Designing a minibinder against a LuxR family regulator

The target is a LuxR family transcriptional regulator from Acinetobacter baumannii.

Target sequence: MLIRSNYMKVFNELDEIYTSKSFEHLSLLTFLNKNVYESPMIYWNINTKNEISYDCSLGIDDNFIELYHLYYKDLDNLHPKKIGNYFLNHSNIVCELDYMNKSDYEKSTFYNEFLKKQDAYNIIQLHLTHKNKAFGIINFLKNKNKNNDYLSLRANSNM

Starting binder sequence: DEEENLTEDERHRRRMRDPEYKRLAALAVVIGLIIAARRTGGSEELNAEADRVKERGIDILAQ

In silico complex, binder last:
């Protein structure tokens, strides 16, 4: 049996989230965690100057966000002020290993002092865009050994 | 060894051959368009475009 109907259901649920009068980005993160990719997640708002502001998170301590703002944002290789509008020339996703080899990354302060404390190996960063402008960013904090199988939607027939 | 010699563009191209990253990129595009169409009181044209991109994202994710 084709799994297309399962993906149609998933996208219809996503569509309902955004037509709700009480929409919150946490509903999107909960949806993604359930149906796409099980991991800790952060939603950032972003403006045209590539300034980000925290909105919400799932599976992330508030201390983590506070520490980021106080100590680690200048060390974040994926910060929009450093990478610019990456999505214009590549894709809507980027990760730290696009910019660093694995050896150099594993020696970095950002990884060893900050991400490791959240049991995260690296970040998959999604840029939410419209008319070539980003308005939101979702960070997935990927665990090195964790099986975060976003392909679970494709394998629904096995459930 | 081989990873350490790649340029940024080469790392990006290699990563985008992975179906997982292709699906996430498509999902990001679909989410962005749905938000624009539904939250901002979008036009009939924008809502129709959201419906088309939603279907394309499903085709990519179903592979």
């Amino acid at each position: 049996m084709l799994i297309r109907s399962n993906y149609m259901k998933v996208f219809n649920e996503l569509d309902e989230i955004y037509t709700s009068k009480s929409f919150e980005h946490l509903s999107l993160l909960t949806f993604l965690n359930k149906n796409v990719y099980e991991s800790p997640m952060i939603y950032w708002n972003i403006n045209t100057k590539n300034e980000i502001s925290y909105d919400c998170s799932l599976g992330i301590d508030d201390n983590f966000i506070e520490l980021y703002h106080l100590y680690y944002k200048d060390l974040d290789n994926l910060h929009p002020k450093k990478i610019g509008n990456y999505f214009l020339n590549h894709s809507n996703i980027v990760c730290e290993l696009d910019y660093m080899n694995k050896s150099d990354y594993e020696k970095s302060t950002f990884y060893n002092e900050f991400l490791k404390k959240q049991d995260a190996y690296n970040i998959i960063q999604l840029h939410l865009t419209h008319k070539n402008k980003a308005f939101g960013i979702i960070n997935f904090l990927k665990n090195k050994n964790k099986n975060n199988d976003y392909l679970s939607l494709r394998a629904n027939s096995n459930m | 060894d081989e990873e350490e010699n790649l340029t940024e563009d080469e790392r990006h191209r290699r990563r985008m051959r992975d179906p997982e990253y292709k699906r996430l990129a498509a999902l990001a595009v679909v989410i962005g368009l749905i938000i624009a169409a539904r939250r901002t009181g979008g036009s009939e044209e924008l809502n129709a475009e959201a419906d088309r991109v939603k279907e394309r994202g499903i085709d990519i994710l179903a592979q």

However plausible they seem, the structures and binding effects described here are computed predictions, not measurements.

1. What happens when the starting binder takes R11→F, L24→I and E55→Y together? The result is a predicted loss, so the start remains the running best. In the start, binder R11 lies against target D98 and N101, binder L24 meets target I93 and I124, and binder E55 forms a salt bridge with target R4. Replacing two charged residues with aromatic ones may forfeit useful attraction, but the variant cannot be placed reliably on the target, so its contacts are unknown.

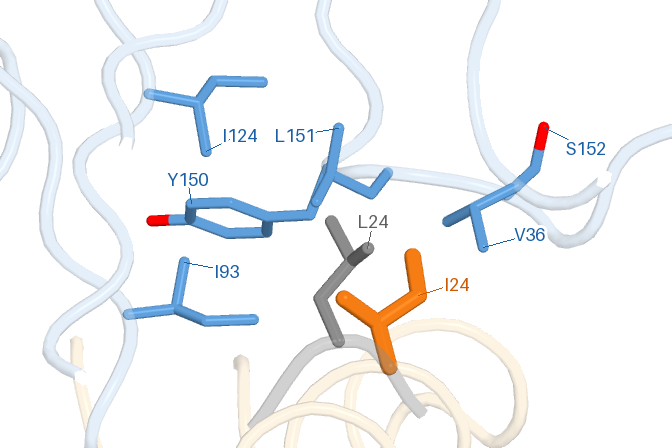
Binder change L24→I near target V36, I93 and I124, with the old side chain in gray, the new one in orange and target residues in blue. In every panel, a dashed line is a polar contact in that particular model; the text goes by what most predictions agree on, which may be fewer bonds.

2. How does the binder fare with E20→Y, L27→I and I31→L? It is less likely to bind, by the model. Binder E20 only grazes target Y37, whereas binder L27 rests on target F11 and V36, and binder I31 on target L14, L28 and L128. Swapping leucine and isoleucine keeps the hydrophobic character but moves the branch point, which could spoil a close fit. With no dependable structure for the variant, the new tyrosine is just as possible a cause.

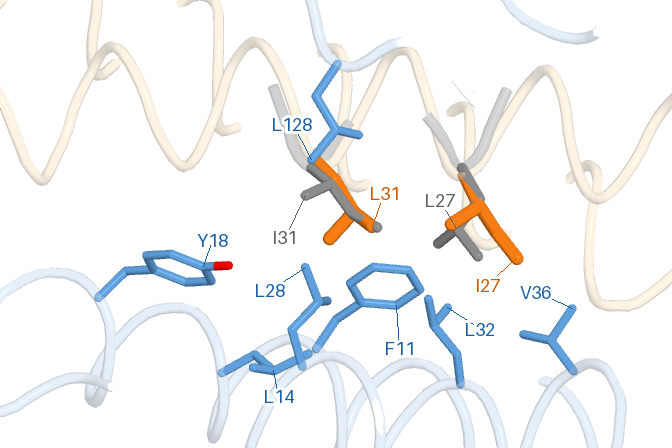
Binder changes I31→L and L27→I, with target F11, L14, L28, V36 and L128.

3. What do D9→N, A28→Y and L61→F do? They bring a predicted loss, and the start is kept. Binder D9 hydrogen-bonds to target H90, binder A28 sits against target L126, and binder L61 touches target Y7 and F11 while bonding to that tyrosine through its backbone. A tyrosine may be too large for the alanine's place in helix 2, though the variant's position on the target is too uncertain to show this.

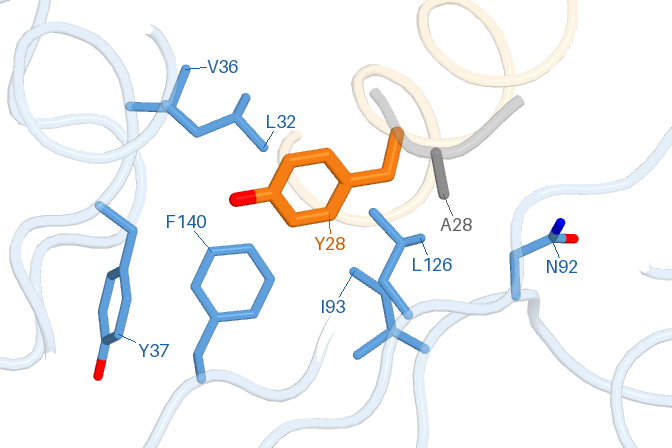
Binder change A28→Y, with target I93, L126 and F140.

4. Does shortening one side chain in helix 2, E20→D, matter? It gives a large predicted gain and becomes the running best. Where the glutamate only brushes target Y37, the aspartate lies against target L151 and L153 and hydrogen-bonds to the latter's backbone. Binder D18 and Y21 also reach target L151, and binder L24 reaches target L126. Since the charge is unchanged, the benefit probably comes from a closer fit to this target loop.

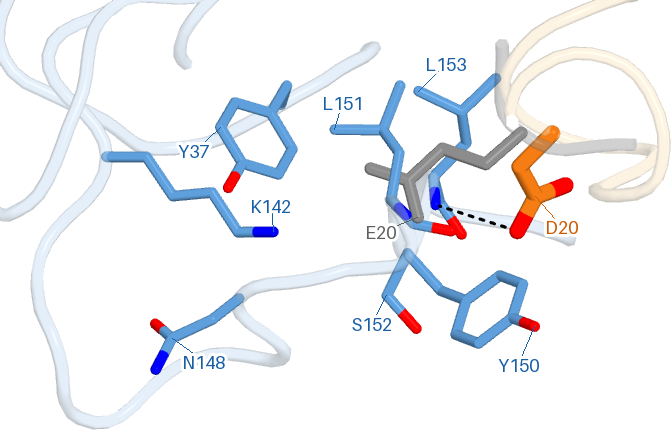
Binder change E20→D, with target Y37, L151 and L153.

5. With binder D20 in place, what is the effect of I34→R? The variant is far less likely to bind, by the model, and is set aside. The isoleucine in helix 2 touches target L14, while the arginine lies along target Y18 and forms a salt bridge with target D15. Elsewhere, hydrogen bonds disappear between binder D9 and target H90 and between binder D18 and target L151. The new charge pair apparently does not repay what is lost in this setting.

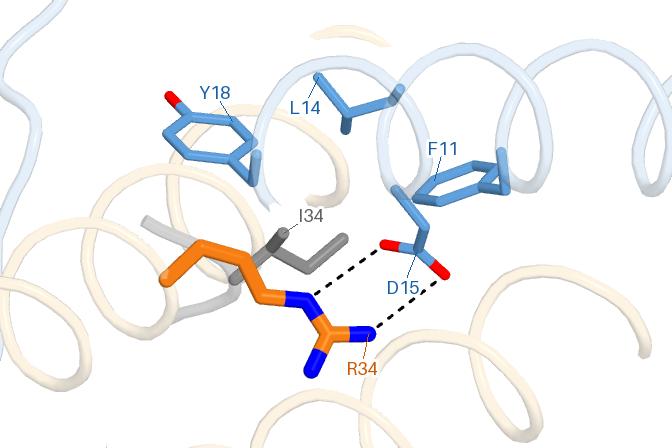
Binder change I34→R, with target L14, D15 and Y18.

6. What if I34→R comes with E4→D and I35→A? This is a large predicted gain, and all three changes pass into the running best. Binder R34 again pairs with target D15, and binder A35 keeps the isoleucine's contacts with target Y18 and F135. In the binder's opening loop, D4 stays against target N101 and adds a hydrogen bond to the backbone of target K102. The whole binder shifts, and its R11 gains a salt bridge with target D98. A smaller neighbor may let the arginine settle better, but the contributions of binder A35 and D4 cannot be separated.

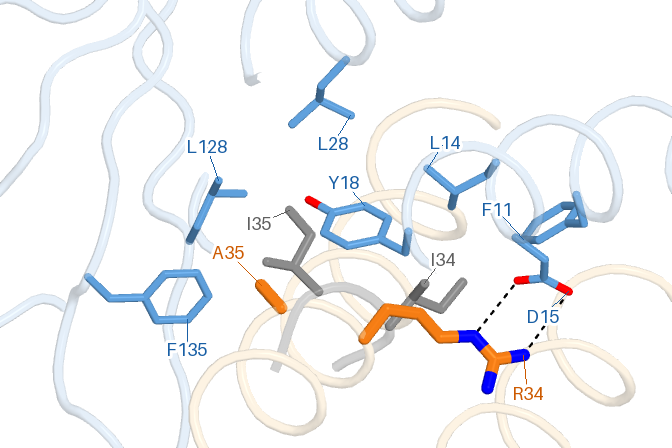
Binder changes I35→A and I34→R, with target D15, Y18 and F135.

7. How does P19→D, at the beginning of helix 2, turn out? It is a predicted loss, and the proline stays. Neither residue has a lasting contact with the target, yet the binder shifts and its D4 lets go of target N101 and K102. Local contacts do not explain this, although proline's rigidity may help set the angle of the helix.

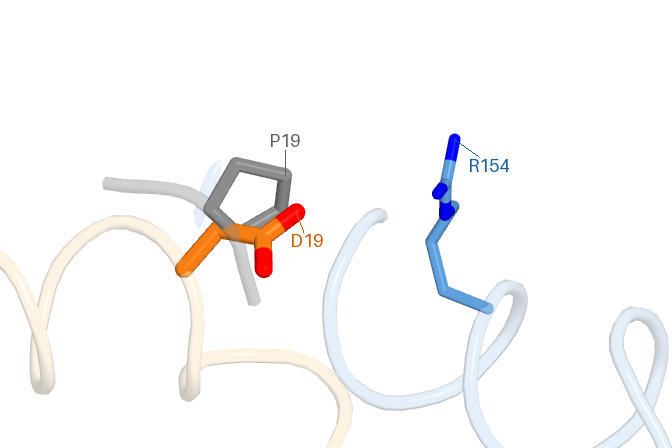
Binder change P19→D, with target R154.

8. What comes of combining E8→H, G32→F and R38→A? By the model, binding becomes far less likely, and no trustworthy placement emerges. In the running best, binder E8 skims target L88, and binder G32 skims target T129 and F135. Binder R38 does more, hydrogen-bonding to the backbone of target Y18 and S20 and leaning on target F23. An alanine side chain cannot make those bonds, and a phenyl ring in place of glycine may crowd helix 2 away from the target.

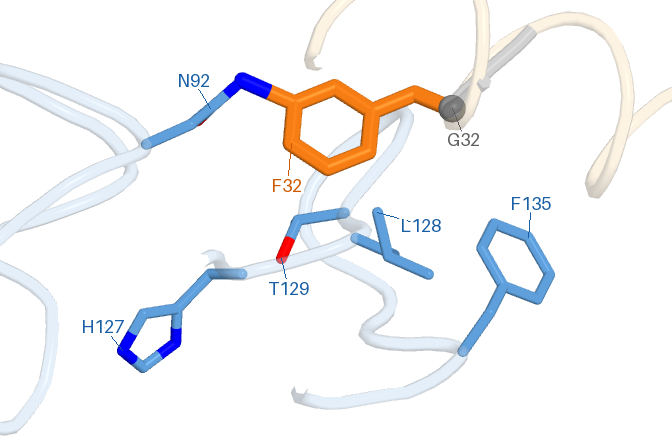
Binder change G32→F, with target T129 and F135.

9. Where do E3→D, E8→P and D20→L leave the design? It is more likely to bind, by the model, and this variant becomes the running best. Binder E3 sits near the like-charged target D149, whereas its replacement makes no steady contact, which may ease a repulsion. Binder P8, in helix 1, meets target Y99. Binder position 20 trades a salt bridge with target R154 for contact with target Y37 and N148, and the tyrosine ring is a reasonable partner for leucine. Binder H12 also gains a hydrogen bond to target D98. No single change can be credited.

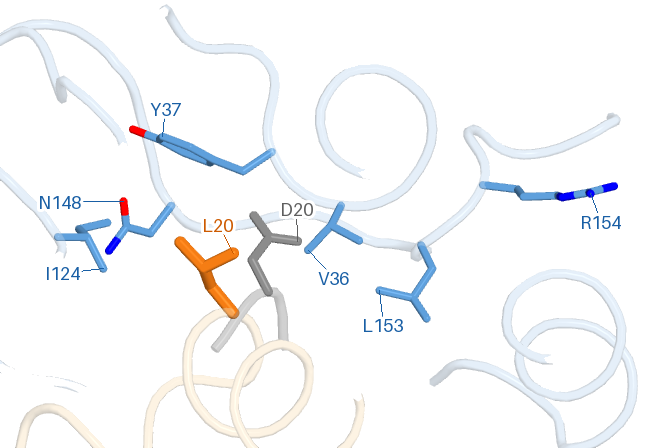
Binder change D20→L, with target Y37, N148 and R154.

10. What follows from P8→N, H12→F and I58→W? A large predicted loss follows, and none is kept. Binder N8 still touches target Y99, but phenylalanine cannot make the hydrogen bonds that binder H12 forms with target S91 and D98. In helix 3, binder I58 nestles among target R4, Y7, M8 and F11, while the tryptophan leaves the last two for target L2 and I3. Both the missing bonds and the displaced hydrophobic contact could contribute.

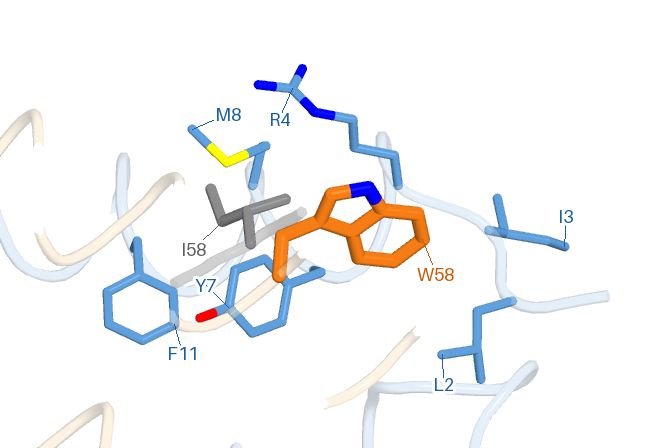
Binder change I58→W, with target L2, I3, R4, Y7, M8 and F11.

11. And if H12→F is joined by I31→L and L33→E? The predicted loss is again large. Binder F12 touches target S91 but lacks the histidine's hydrogen bonds. Binder L31 keeps the isoleucine's partners, target L14, Y18 and L128, and binder E33 makes fuller contact with target H130 than the leucine does. The change shared with the previous variant points to binder position 12, though neither variant tests it alone.

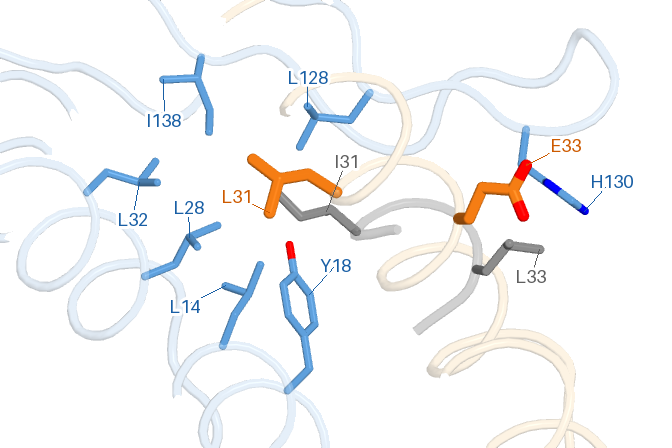
Binder changes I31→L and L33→E, with target L14, Y18, L128 and H130.

12. What does L20→Q do on its own? It makes the design far less likely to bind, by the model. The glutamine leaves target Y37 and N148 to hydrogen-bond with the backbone of target L151. Meanwhile, binder H12 loses its bond to target D98, and binder R23 its bond to target Y7. Polarity alone is an unlikely cause, since aspartate does well here in variant 4. The longer polar side chains, glutamate and glutamine, may simply fit less well.

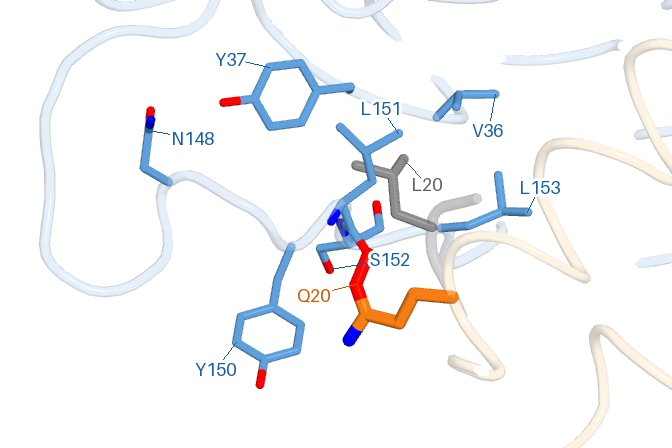
Binder change L20→Q, with target Y37, N148 and L151.

13. How do L20→M, A36→G and A62→K compare with the running best? They amount to a large predicted loss. Binder M20 keeps target Y37 but exchanges target N148 for Y150, and glycine retains little of binder A36's contact with target H130. Binder A62 rests against target R4 and Y7, whereas the lysine finds no stable partner. Binder E55 and D59 also lose their salt bridges to target R4, perhaps because the added positive charge repels that arginine.

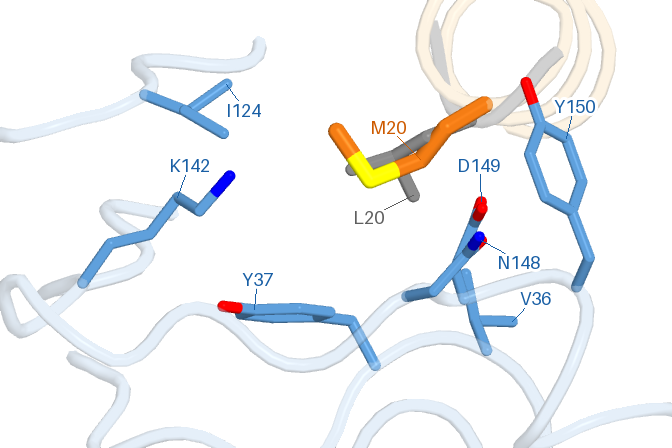
Binder change L20→M, with target Y37, N148 and Y150.

14. What is the outcome of R15→Q, R39→Y and E55→Q? The variant is less likely to bind, by the model. The glutamines remove two salt bridges, from binder R15 to target D98 and from binder E55 to target R4, leaving only glancing contacts. Binder Y39 settles against target K133 and F135, where the arginine hardly engages the surface. That added contact seems too little to offset the lost charge pairs.

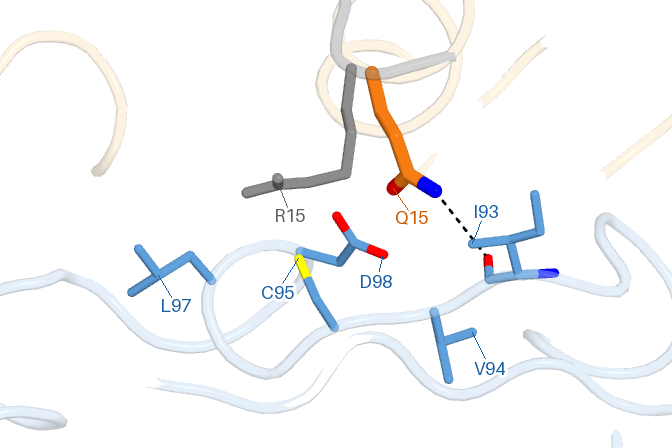
Binder change R15→Q, with target I93, C95 and D98.

15. How does the design respond to A36→I, I58→R and L61→R? It suffers a large predicted loss. Binder I36 keeps target H130 and adds target F135, but both arginines give up target F11, which binder I58 and L61 cover in the running best. Binder R58 also comes close to the positive target R4, and binder R61 only brushes it. This patch appears to need hydrophobic cover without extra positive charge.

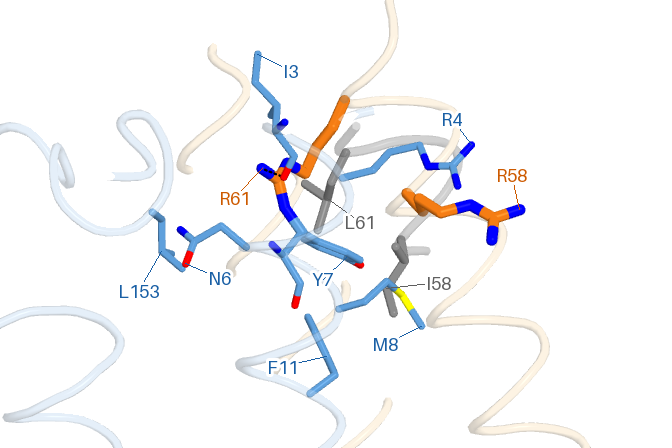
Binder changes I58→R and L61→R, with target R4, Y7, M8 and F11.

16. What about D18→Q, L33→Y and A62→Y? Together they make binding far less likely, by the model. Binder D18, in the loop before helix 2, touches target N148, and the glutamine loses that hold. Binder Y33 leans more fully on target H130, while binder Y62 meets target I3 and R4 in place of the alanine's target R4 and Y7. Binder L20, L27 and V30 also lose contacts, suggesting that helix 2 sits less snugly.

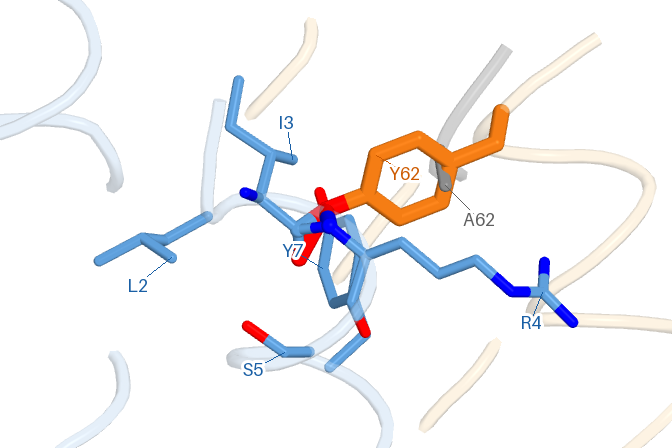
Binder change A62→Y, with target I3, R4 and Y7.

17. Do H12→R, I31→M and R34→K alter the prediction? They do, giving a predicted loss. Binder K34 preserves the salt bridge with target D15, and binder M31 keeps the isoleucine's partners while adding target L28 and I138. Binder R12 touches target D98 but lacks the histidine's hydrogen bonds to it and to target S91. With binder R11, R15 and M16 losing contacts too, a looser helix 1 is a plausible cause.

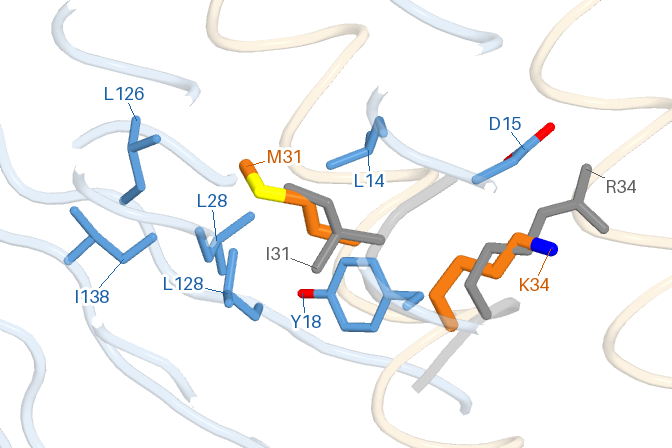
Binder changes I31→M and R34→K, with target L14, D15, Y18, L28 and I138.

18. What does the single change R38→V bring? It brings a predicted loss, so the arginine stays. Binder R38 reaches from helix 2 to the backbone of target Y18 and S20 and lies against target F23, while valine only touches target Y18. Nothing else at the interface changes appreciably, which suggests that the arginine's length and hydrogen bonds are what count.

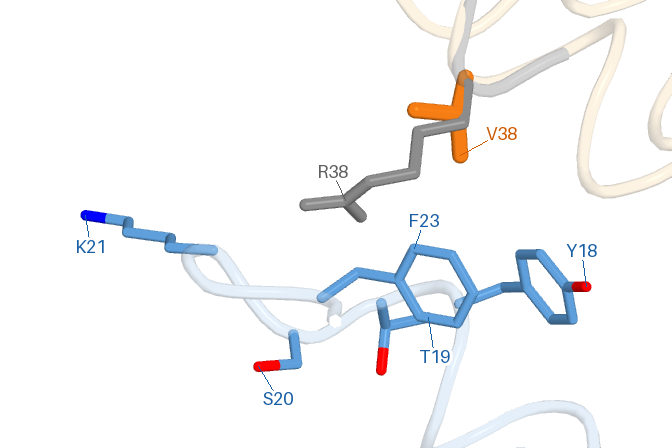
Binder change R38→V, with target Y18, S20 and F23.

19. How do H12→Q, L24→F and A62→E work out? The variant is far less likely to bind, by the model. Binder Q12 bonds to target S91 and the backbone of target I93, but no longer to target D98. Binder F24 keeps the leucine's contact with target F140 and spreads over target Y37, I93, I124 and L126, giving up target V36. Binder E62 touches target R4 without a salt bridge and loses target Y7. The larger ring may disturb its neighbors, since binder R23 and L27 lose contacts, but the three effects cannot be separated.

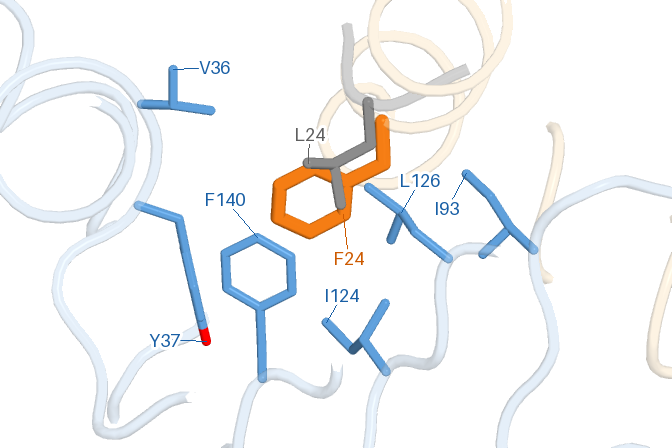
Binder change L24→F, with target V36, Y37, I93, I124, L126 and F140.

The best design overall is variant 9, a large predicted gain over the start with a confidently modelled interface. Relative to the start, it carries E3→D, E4→D, E8→P, E20→L, I34→R and I35→A.

Final binder sequence: DEDDNLTPDERHRRRMRDPLYKRLAALAVVIGLRAAARRTGGSEELNAEADRVKERGIDILAQ

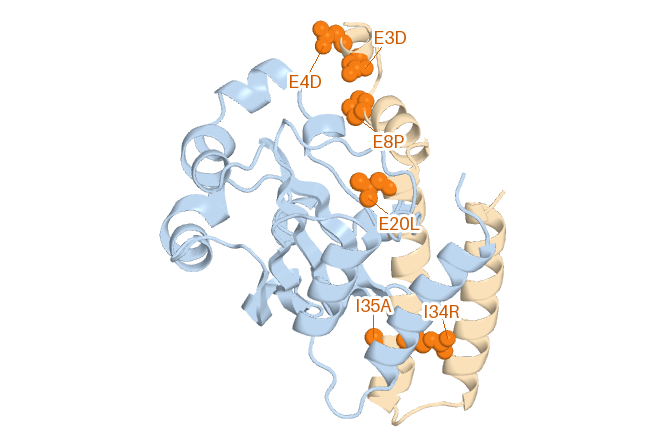
The whole final complex, with the target in pale blue, the binder in pale orange and the side chains that differ from the start as orange spheres.

The predictions favor a binder whose helix 2 presents small and medium hydrophobic side chains. Binder L24, L27, A28, V30, I31 and A35 cover a surface that includes target F11, L14, Y18, V36, L126 and L128. Variants with aromatic rings at binder positions 24, 28 or 32 all lose ground, though always alongside other changes. Binder position 20 does well with leucine against target Y37, or with a short aspartate against the nearby target loop, and poorly with glutamate or glutamine. Proline is preferred to aspartate just before it.

Around this core, the model favors well-placed polar groups. In helix 1, binder H12 hydrogen-bonds to target S91 and D98, and binder R15 pairs with the same aspartate. Binder position 38 is best served by a long hydrogen-bond donor that reaches the backbone of target Y18 and S20. Binder R34 pairs with target D15, but is favored only in the company of binder A35 and D4, so a new salt bridge should be judged together with its surroundings.

In helix 3, the predictions favor binder I58, L61 and a small A62 over the patch formed by target Y7, M8 and F11, with acidic binder E55 and D59 facing target R4. They argue against positive charge or bulky rings beside that arginine, and against giving up established hydrogen bonds for a side chain that merely touches more of the target.